The target is a bacterial DUF4197 domain-containing protein.

Target sequence: MKTLYKSLFLASVILMSSLSHAQFGGIGGALGGGGGDSSGGGNALQLQGELILGMSVAMASFLKADAKFMDAIGLKKQANKLRKLGNQEPSENDKNLDVKFKASAEASERMNEFMSSGKELTAEGKKDLADGMLPYIAGLATMGKMAKIAPDFIKASADEIKSVKNPMQIIKIKKQFDLGIKTGKEVPKLFKKLGSSSKNLFAFAKKNKVNTKELQERAEEQGVDPGITSGWK

Starting binder sequence: SAEAELERDADEFFSDVRRAVRRFRRGRSSLSEALEDLARAFFRFFSRIDRFLSGNSYDAVYLAADALEILFDLAEEAAESA

The predicted pose of the binder on its target:
């Protein structure tokens, strides 16, 4: 899959050098859950709202978790920044998602570095780690819902383009759905990261005396994808 | 395999895009004709991966979204050229 994304990325780079403004990249992924549900009431605008709101809610949960993880490893300034981002009200029109994705990715990188360093958490740090696990699980549960919404939205967006009679009308569709398309690309990228990062995080939490059995039970009750939770043992 | 099939489908889309852009750069097509070529390339690609989207494939979601963004970027260039 990374080869496929690289091929499309190279096409975008070639177009940029020739036509300017083409920009993209990507990450491979895994299959999600069952088939999409697209009833007669589901349209591209409605699905876009559900997708953007869902990702806004997921990122709020993950940023609250990230803030606690940064507290645990002693990065207090970064923790405060993440807490402020995580406390923003989720929205169907969250225009700050790119900032939130970047901040969470940076926090994950710092957490991975700490977990690999052999450094020990303080007693207070272990409590902060445990406190961060609950919003992390809530974020994972919300992402499970995005696995079904994202493909439905992409299909609805493509159907809008399919009905266009004049190629210039594609510009109007771009203005309507650009935020949703960009948000929808983040779903598979985040799922790819969550599989391994959740496994590593739960192993680290178990090592630090967090009750990971109770957390796994909560995760399963909240609807976290079994493909993710099966790796936590 | 599903991953191999998606890779072949993406390679065909990439080839169609390169051909359309090359024709435009060489003066063999207008920008409007290039956009029509790209729209046809996109719909062929989307038709081939539709079942993977119905199966909630992450790779198919990413590839379809990426193809849409390429089409959007070229349409925006056309508007700027008009």
């Amino acid at each position: 899959m990374k080869t496929l994304y690289k091929s499309l990325f190279l096409a975008s780079v070639i177009l940029m050098s020739s036509l300017s403004h083409a920009q993209f990249g990507g990450i491979g992924g895994a299959l999600g859950g069952g088939g999409g549900d697209s009833s007669g009431g589901g349209n591209a605008l409605q699905l876009q709202g559900e997708l953007i709101l869902g990702m806004s809610v997921a990122m709020a949960s993950f940023l609250k978790a990230d803030a606690k993880f940064m507290d645990a490893i002693g990065l207090k300034k970064q923790a405060n920044k993440l807490r402020k981002l995580g406390n923003q009200e989720p929205s169907e029109n969250d225009k700050n998602l790119d900032v939130k994705f970047k901040a969470s990715a940076e926090a994950s990188e710092r957490m991975n570095e700490f977990m690999s360093s052999g450094k020990e958490l303080t007693a207070e740090g272990k409590k902060d780690l445990a406190d961060g696990m609950l919003p992390y699980i809530a974020g994972l549960a919300t992402m499970g819902k995005m696995a079904k919404i994202a493909p439905d939205f992409i299909k609805a967006s493509a159907d809008e383009i399919k009905s266009v009679k004049n190629p210039m009308q594609i510009i109007k569709i771009k203005k309507q759905f650009d935020l949703g398309i960009k948000t929808g690309k983040e779903v598979p990228k985040l799922f790819k990261k969550l599989g391994s990062s959740s496994k590593n995080l739960f192993a680290f939490a178990k090592k630090n005396k967090v009750n990971t059995k109770e957390l796994q039970e909560r995760a399963e009750e909240q609807g976290v994808d079994p493909g993710i939770t099966s790796g936590w043992k | 395999s599903a991953e191999a099939e998606l890779e072949r489908d993406a390679d065909e889309f990439f080839s169609d895009v390169r051909r359309a852009v090359r024709r435009f750069r060489r003066g063999r097509s207008s920008l409007s004709e290039a956009l029509e070529d790209l729209a046809r390339a996109f719909f062929r690609f989307f038709s081939r991966i539709d079942r993977f989207l119905s199966g909630n494939s992450y790779d198919a979601v990413y590839l379809a979204a990426d193809a849409l963004e390429i089409l959007f970027d070229l349409a925006e260039e056309a508007a700027e050229s008009a």

All structures and binding effects described here are computed predictions, and none has been measured.

## Round 1: Y58→L

Y58, on the binder's third helix, rests against target G29, P188 and F191. Replacing it with leucine gives a predicted gain, and this design becomes the current lead. L58 keeps P188 and F191 and trades G29 for A147, while binder V61 picks up target A150 and binder A79 loses target I171. A compact aliphatic side chain probably fits this nonpolar patch better than a ring with a polar tip.

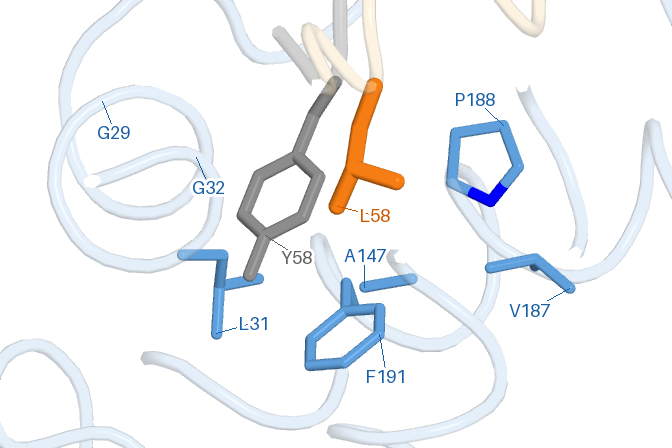
Y58→L near target A147, P188 and F191, with the old side chain gray, the new one orange and target residues blue. Dashes in these pictures mark polar contacts in a single prediction; only those that persist from model to model count as bonds in the text.

## Round 2: S32→R/A39→I

On the binder's second helix, S32 only grazes target P167, and A39 only grazes target I170. Predicted binding is stronger with the two mutations, and both are carried forward. The binder shifts, I39 settles against P167 and I170, and R32 brushes target N166, P167 and M168. Binder R18 also meets target I14, and binder A79 regains target I171. Isoleucine plausibly fills space that alanine leaves empty, but neither mutation is tested alone.

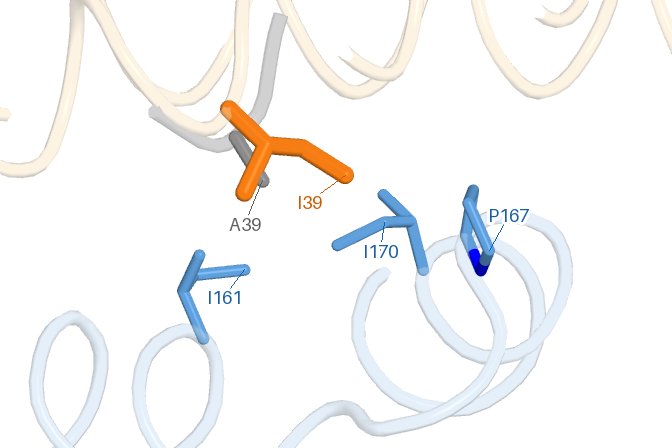
A39→I beside target I161, P167 and I170.

## Round 3: D66→I/E69→N

Binder D66 and E69, on the third helix, both form salt bridges with target K185, and E69 also lies near the like charge of target D178. Computed binding is about the same, so the current lead stays. The new side chains make only glancing contacts, and the salt bridges are gone. Relief of repulsion may offset their loss, or these charge pairs may contribute little.

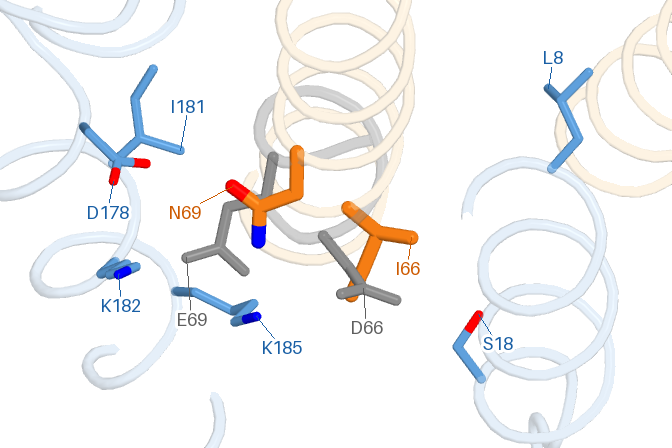
D66→I/E69→N near target D178, I181, K182 and K185.

## Round 4: L58→W/A79→G

Binder L58 lies against target A147, P188 and F191, while A79, near the end of the third helix, touches target I171. The double mutant ranks worse and is dropped. W58 adds target M146 and V187, G79 nearly lets go of I171, and the binder repositions. Tryptophan may be too bulky despite its wider reach, or glycine may loosen the helix; the pairing leaves the cause open.

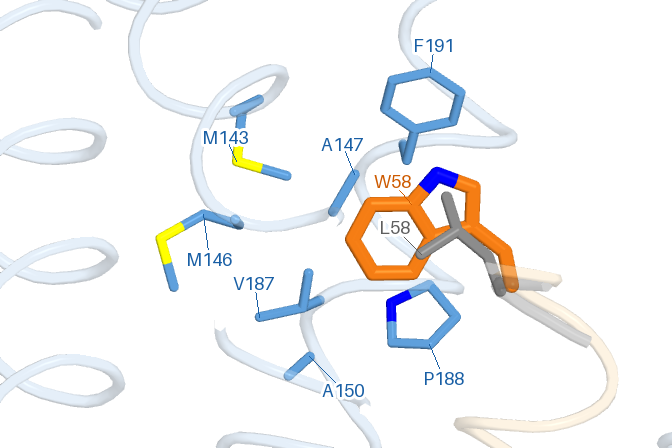
L58→W among target M146, A147, V187, P188 and F191.

## Round 5: L31→Q/I39→M

Binder L31 has no stable contact with the target, whereas I39 sits on target P167 and I170. Predicted binding is essentially unchanged, and neither mutation is kept. Q31 hydrogen-bonds to the backbone of target G25, and M39 holds I170 but gives up P167. The two effects may cancel, or both may be small.

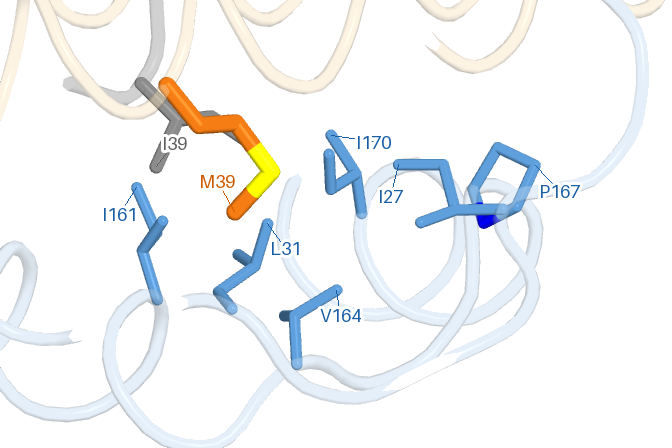
I39→M near target I161, V164, P167 and I170.

## Round 6: L68→K

L68, midway along the binder's third helix, leans on target I181. Lysine here brings a large predicted loss and is discarded. In the shifted complex, K68 hydrogen-bonds to target S157 and the backbone of I154, and lies against A158, I161 and I181. These added contacts probably cannot repay the cost of stripping water from a charged group and placing it among nonpolar side chains.

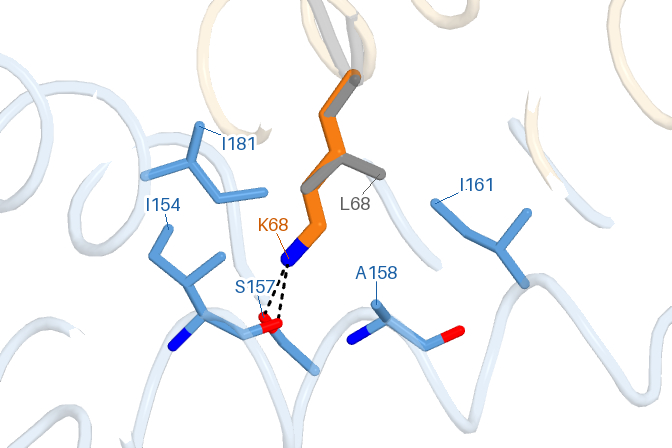
L68→K among target I154, S157, A158, I161 and I181, with the old binder overlaid on the new pose.

## Round 7: S81→A

S81, near the binder's C-terminus, makes no lasting contact with the target. The alanine variant ranks about level with the current lead, which is retained. A81 makes no lasting contact either, as fits a position outside the interface.

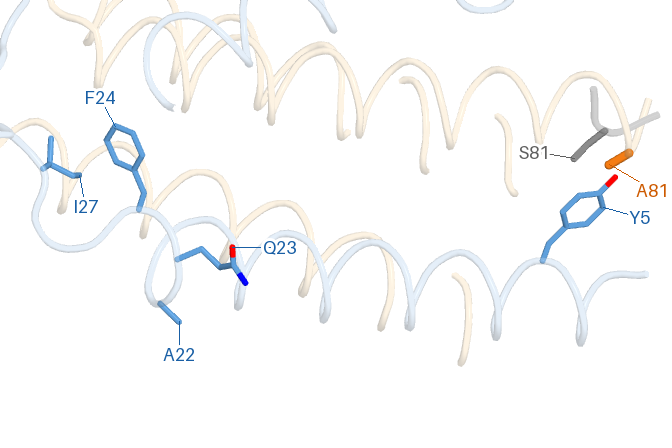
S81→A, shown with target Y5, A22, Q23, F24 and I27.

## Round 8: R25→S/F43→D

R25, on the binder's first helix, does not engage the target, while F43, on the second, covers target I161 and K162. Computed binding hardly moves, and the current lead stands. S25 stays clear of the target, and D43 only skims I161 and K162. The aromatic ring appears dispensable, at least in this combination.

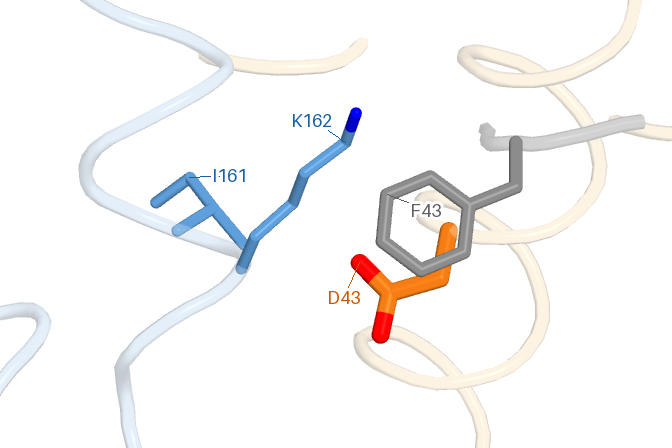
F43→D beside target I161 and K162.

## Round 9: D59→N

Binder D59, early in the third helix, has no regular partner on the target. Removing its charge yields neither a predicted gain nor a loss, so aspartate remains. N59 does touch target F24, but that contact seems to add little.

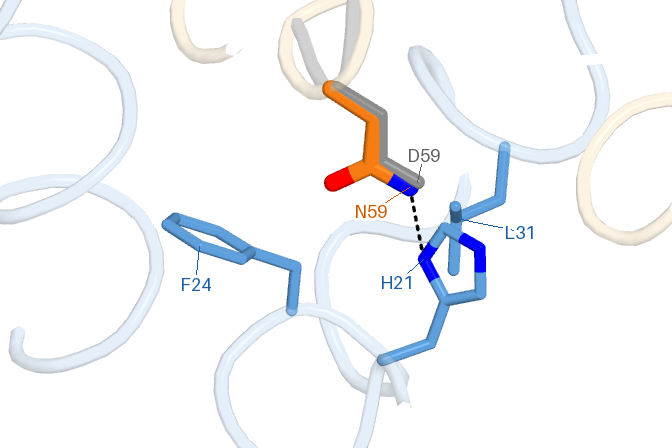
D59→N with target H21, F24 and L31, the old binder superimposed on the new pose.

## Round 10: F42→M/F43→Y

On the binder's second helix, F42 contacts target A158, and F43 contacts target I161 and K162. The variant is a comparable predicted binder and is not adopted. M42 just reaches I161, Y43 keeps only K162, and binder F46 and L53 lose target K155 and P151, respectively. The contacts do not explain why this thinner packing goes unpenalized.

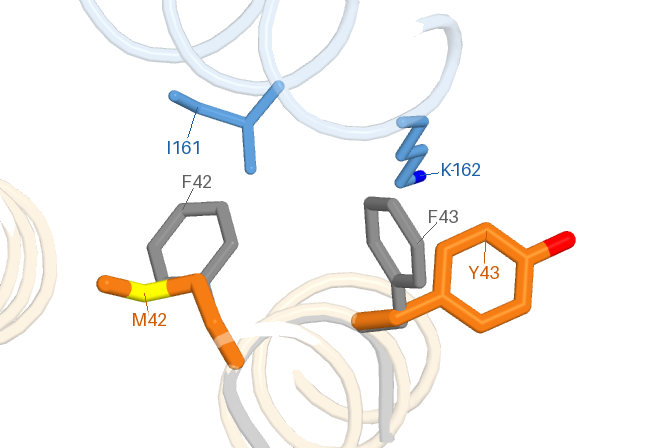
F42→M/F43→Y near target I161 and K162, with the old binder overlaid on the new pose.

## Round 11: L6→A/A65→V

L6 sits on the binder's first helix without a steady target partner, and A65, on the third, fits against target K185. Predicted binding is far weaker, and both mutations are rejected. A6 remains off the interface, while V65 touches target I154, I181 and K185. The binder moves, and its L53 and E36 lose target I154 and P167, respectively. Valine may crowd a tight spot, although losing L6 could also unsettle the binder's own fold.

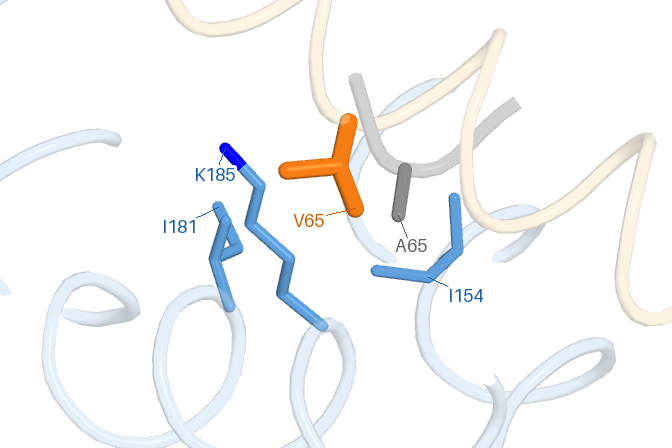
A65→V among target I154, I181 and K185.

## Round 12: L71→K/A78→H

On the binder's third helix, L71 lightly touches target I161 and I170, and A78 meets target M168. The result is a poorer predicted binder, leaving the current lead in place. K71 hydrogen-bonds to the backbone of target I161, K162 and V164, and H78 contacts target P167. Binder L35, E36 and I39 all lose P167, and binder D50 approaches the like charge of target D159. Either a partly buried lysine or a histidine that displaces the second helix from P167 could be responsible.

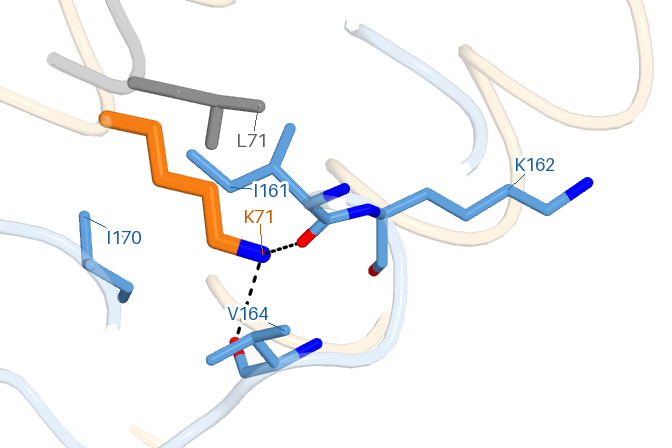
L71→K beside target I161, K162, V164 and I170.

## Round 13: F43→L

Binder F43 lies across target I161 and K162. With leucine in its place, computed binding goes up, and the variant becomes the current lead. L43 keeps the same partners, and as the binder shifts, its R32 closes onto target P167 while its L53 leaves target P151. Leucine may preserve nonpolar contact with less bulk, a combination that neither aspartate nor tyrosine offers, though the contacts alone do not settle this.

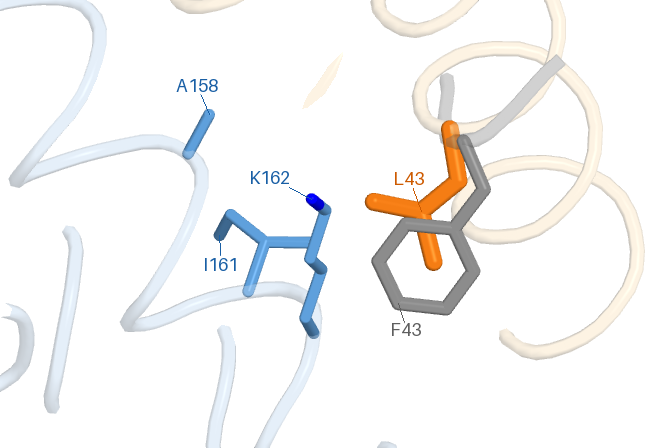
F43→L near target A158, I161 and K162, with the old binder superimposed on the new pose.

## Round 14: E69→H

Binder E69 forms a salt bridge with target K185. The histidine variant ranks much the same and is set aside. H69 gives up the bridge and rests on target I181 and K182. Together with round 3, this suggests that position 69 does not need a negative charge.

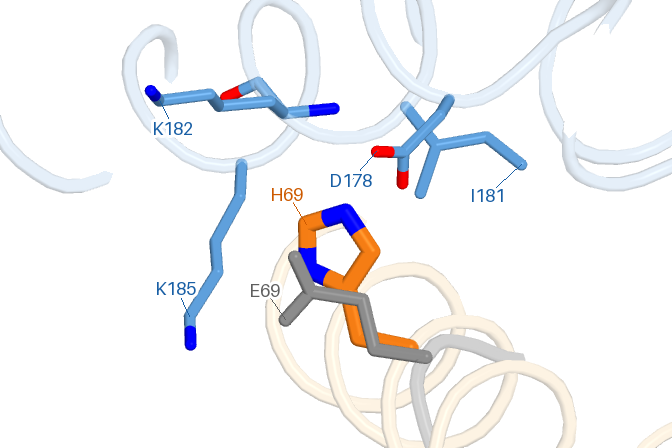
E69→H among target D178, I181, K182 and K185.

## Round 15: A75→V

A75, late in the binder's third helix, touches target I170. Valine makes no appreciable difference to predicted binding, so alanine stays. V75 contacts the same residue after a shift in the complex, suggesting that extra bulk is tolerated here but finds nothing more to grip.

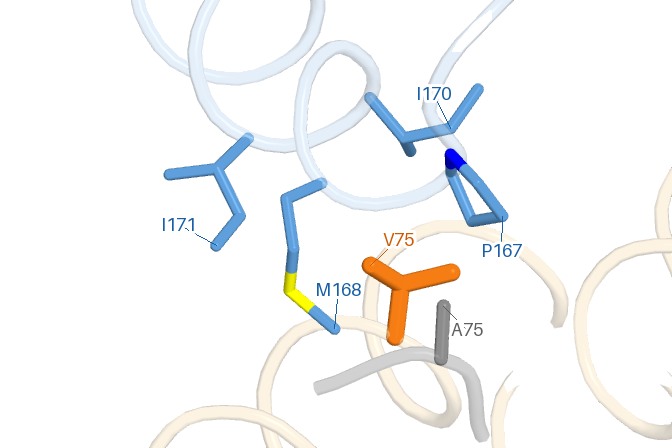
A75→V near target P167, M168, I170 and I171, with the old binder overlaid on the new pose.

## What the predictions favor

The best design is the one from round 13, carrying S32→R/A39→I/F43→L/Y58→L. It is a far better predicted binder than the starting design, and its interface is modelled with confidence.

Final binder sequence: SAEAELERDADEFFSDVRRAVRRFRRGRSSLREALEDLIRAFLRFFSRIDRFLSGNSLDAVYLAADALEILFDLAEEAAESA

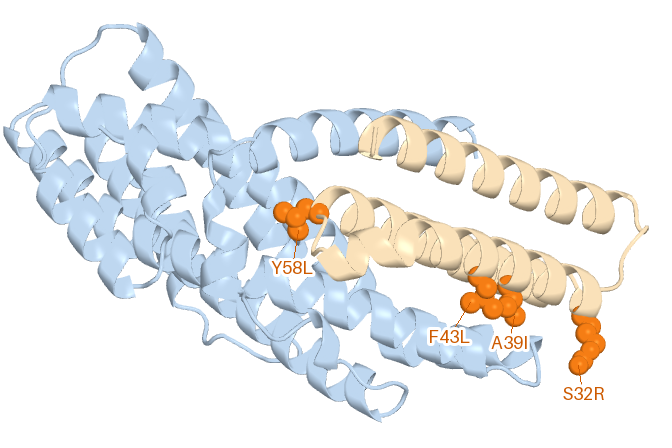
The final complex, with the target pale blue, the binder pale orange and side chains that differ from the start as orange spheres.

The predictions favor a largely nonpolar face built from the binder's second and third helices. Leucine suits position 58, against target A147, P188 and F191, and position 43, against target I161 and K162. Isoleucine at 39 covers target P167 and I170, with R32 alongside, although their benefit is seen only as a pair. Binder L68, L71 and F72 extend this face over target I161, I170, I173 and I181.

Acidic binder residues complement the target's lysines: D50 pairs with K155, D73 and E76 with K174, and D66 and E69 with K185. Only the K185 bridges are probed, and they appear replaceable.

The clearest thing to avoid is lysine at binder position 68. Mutations tested only in pairs also advise caution with lysine at 71, histidine at 78, valine at 65, tryptophan at 58, glycine at 79 and alanine at 6. On this target, well-fitted aliphatic side chains are expected to help more than added bulk or hydrogen bonds that require burying a charge.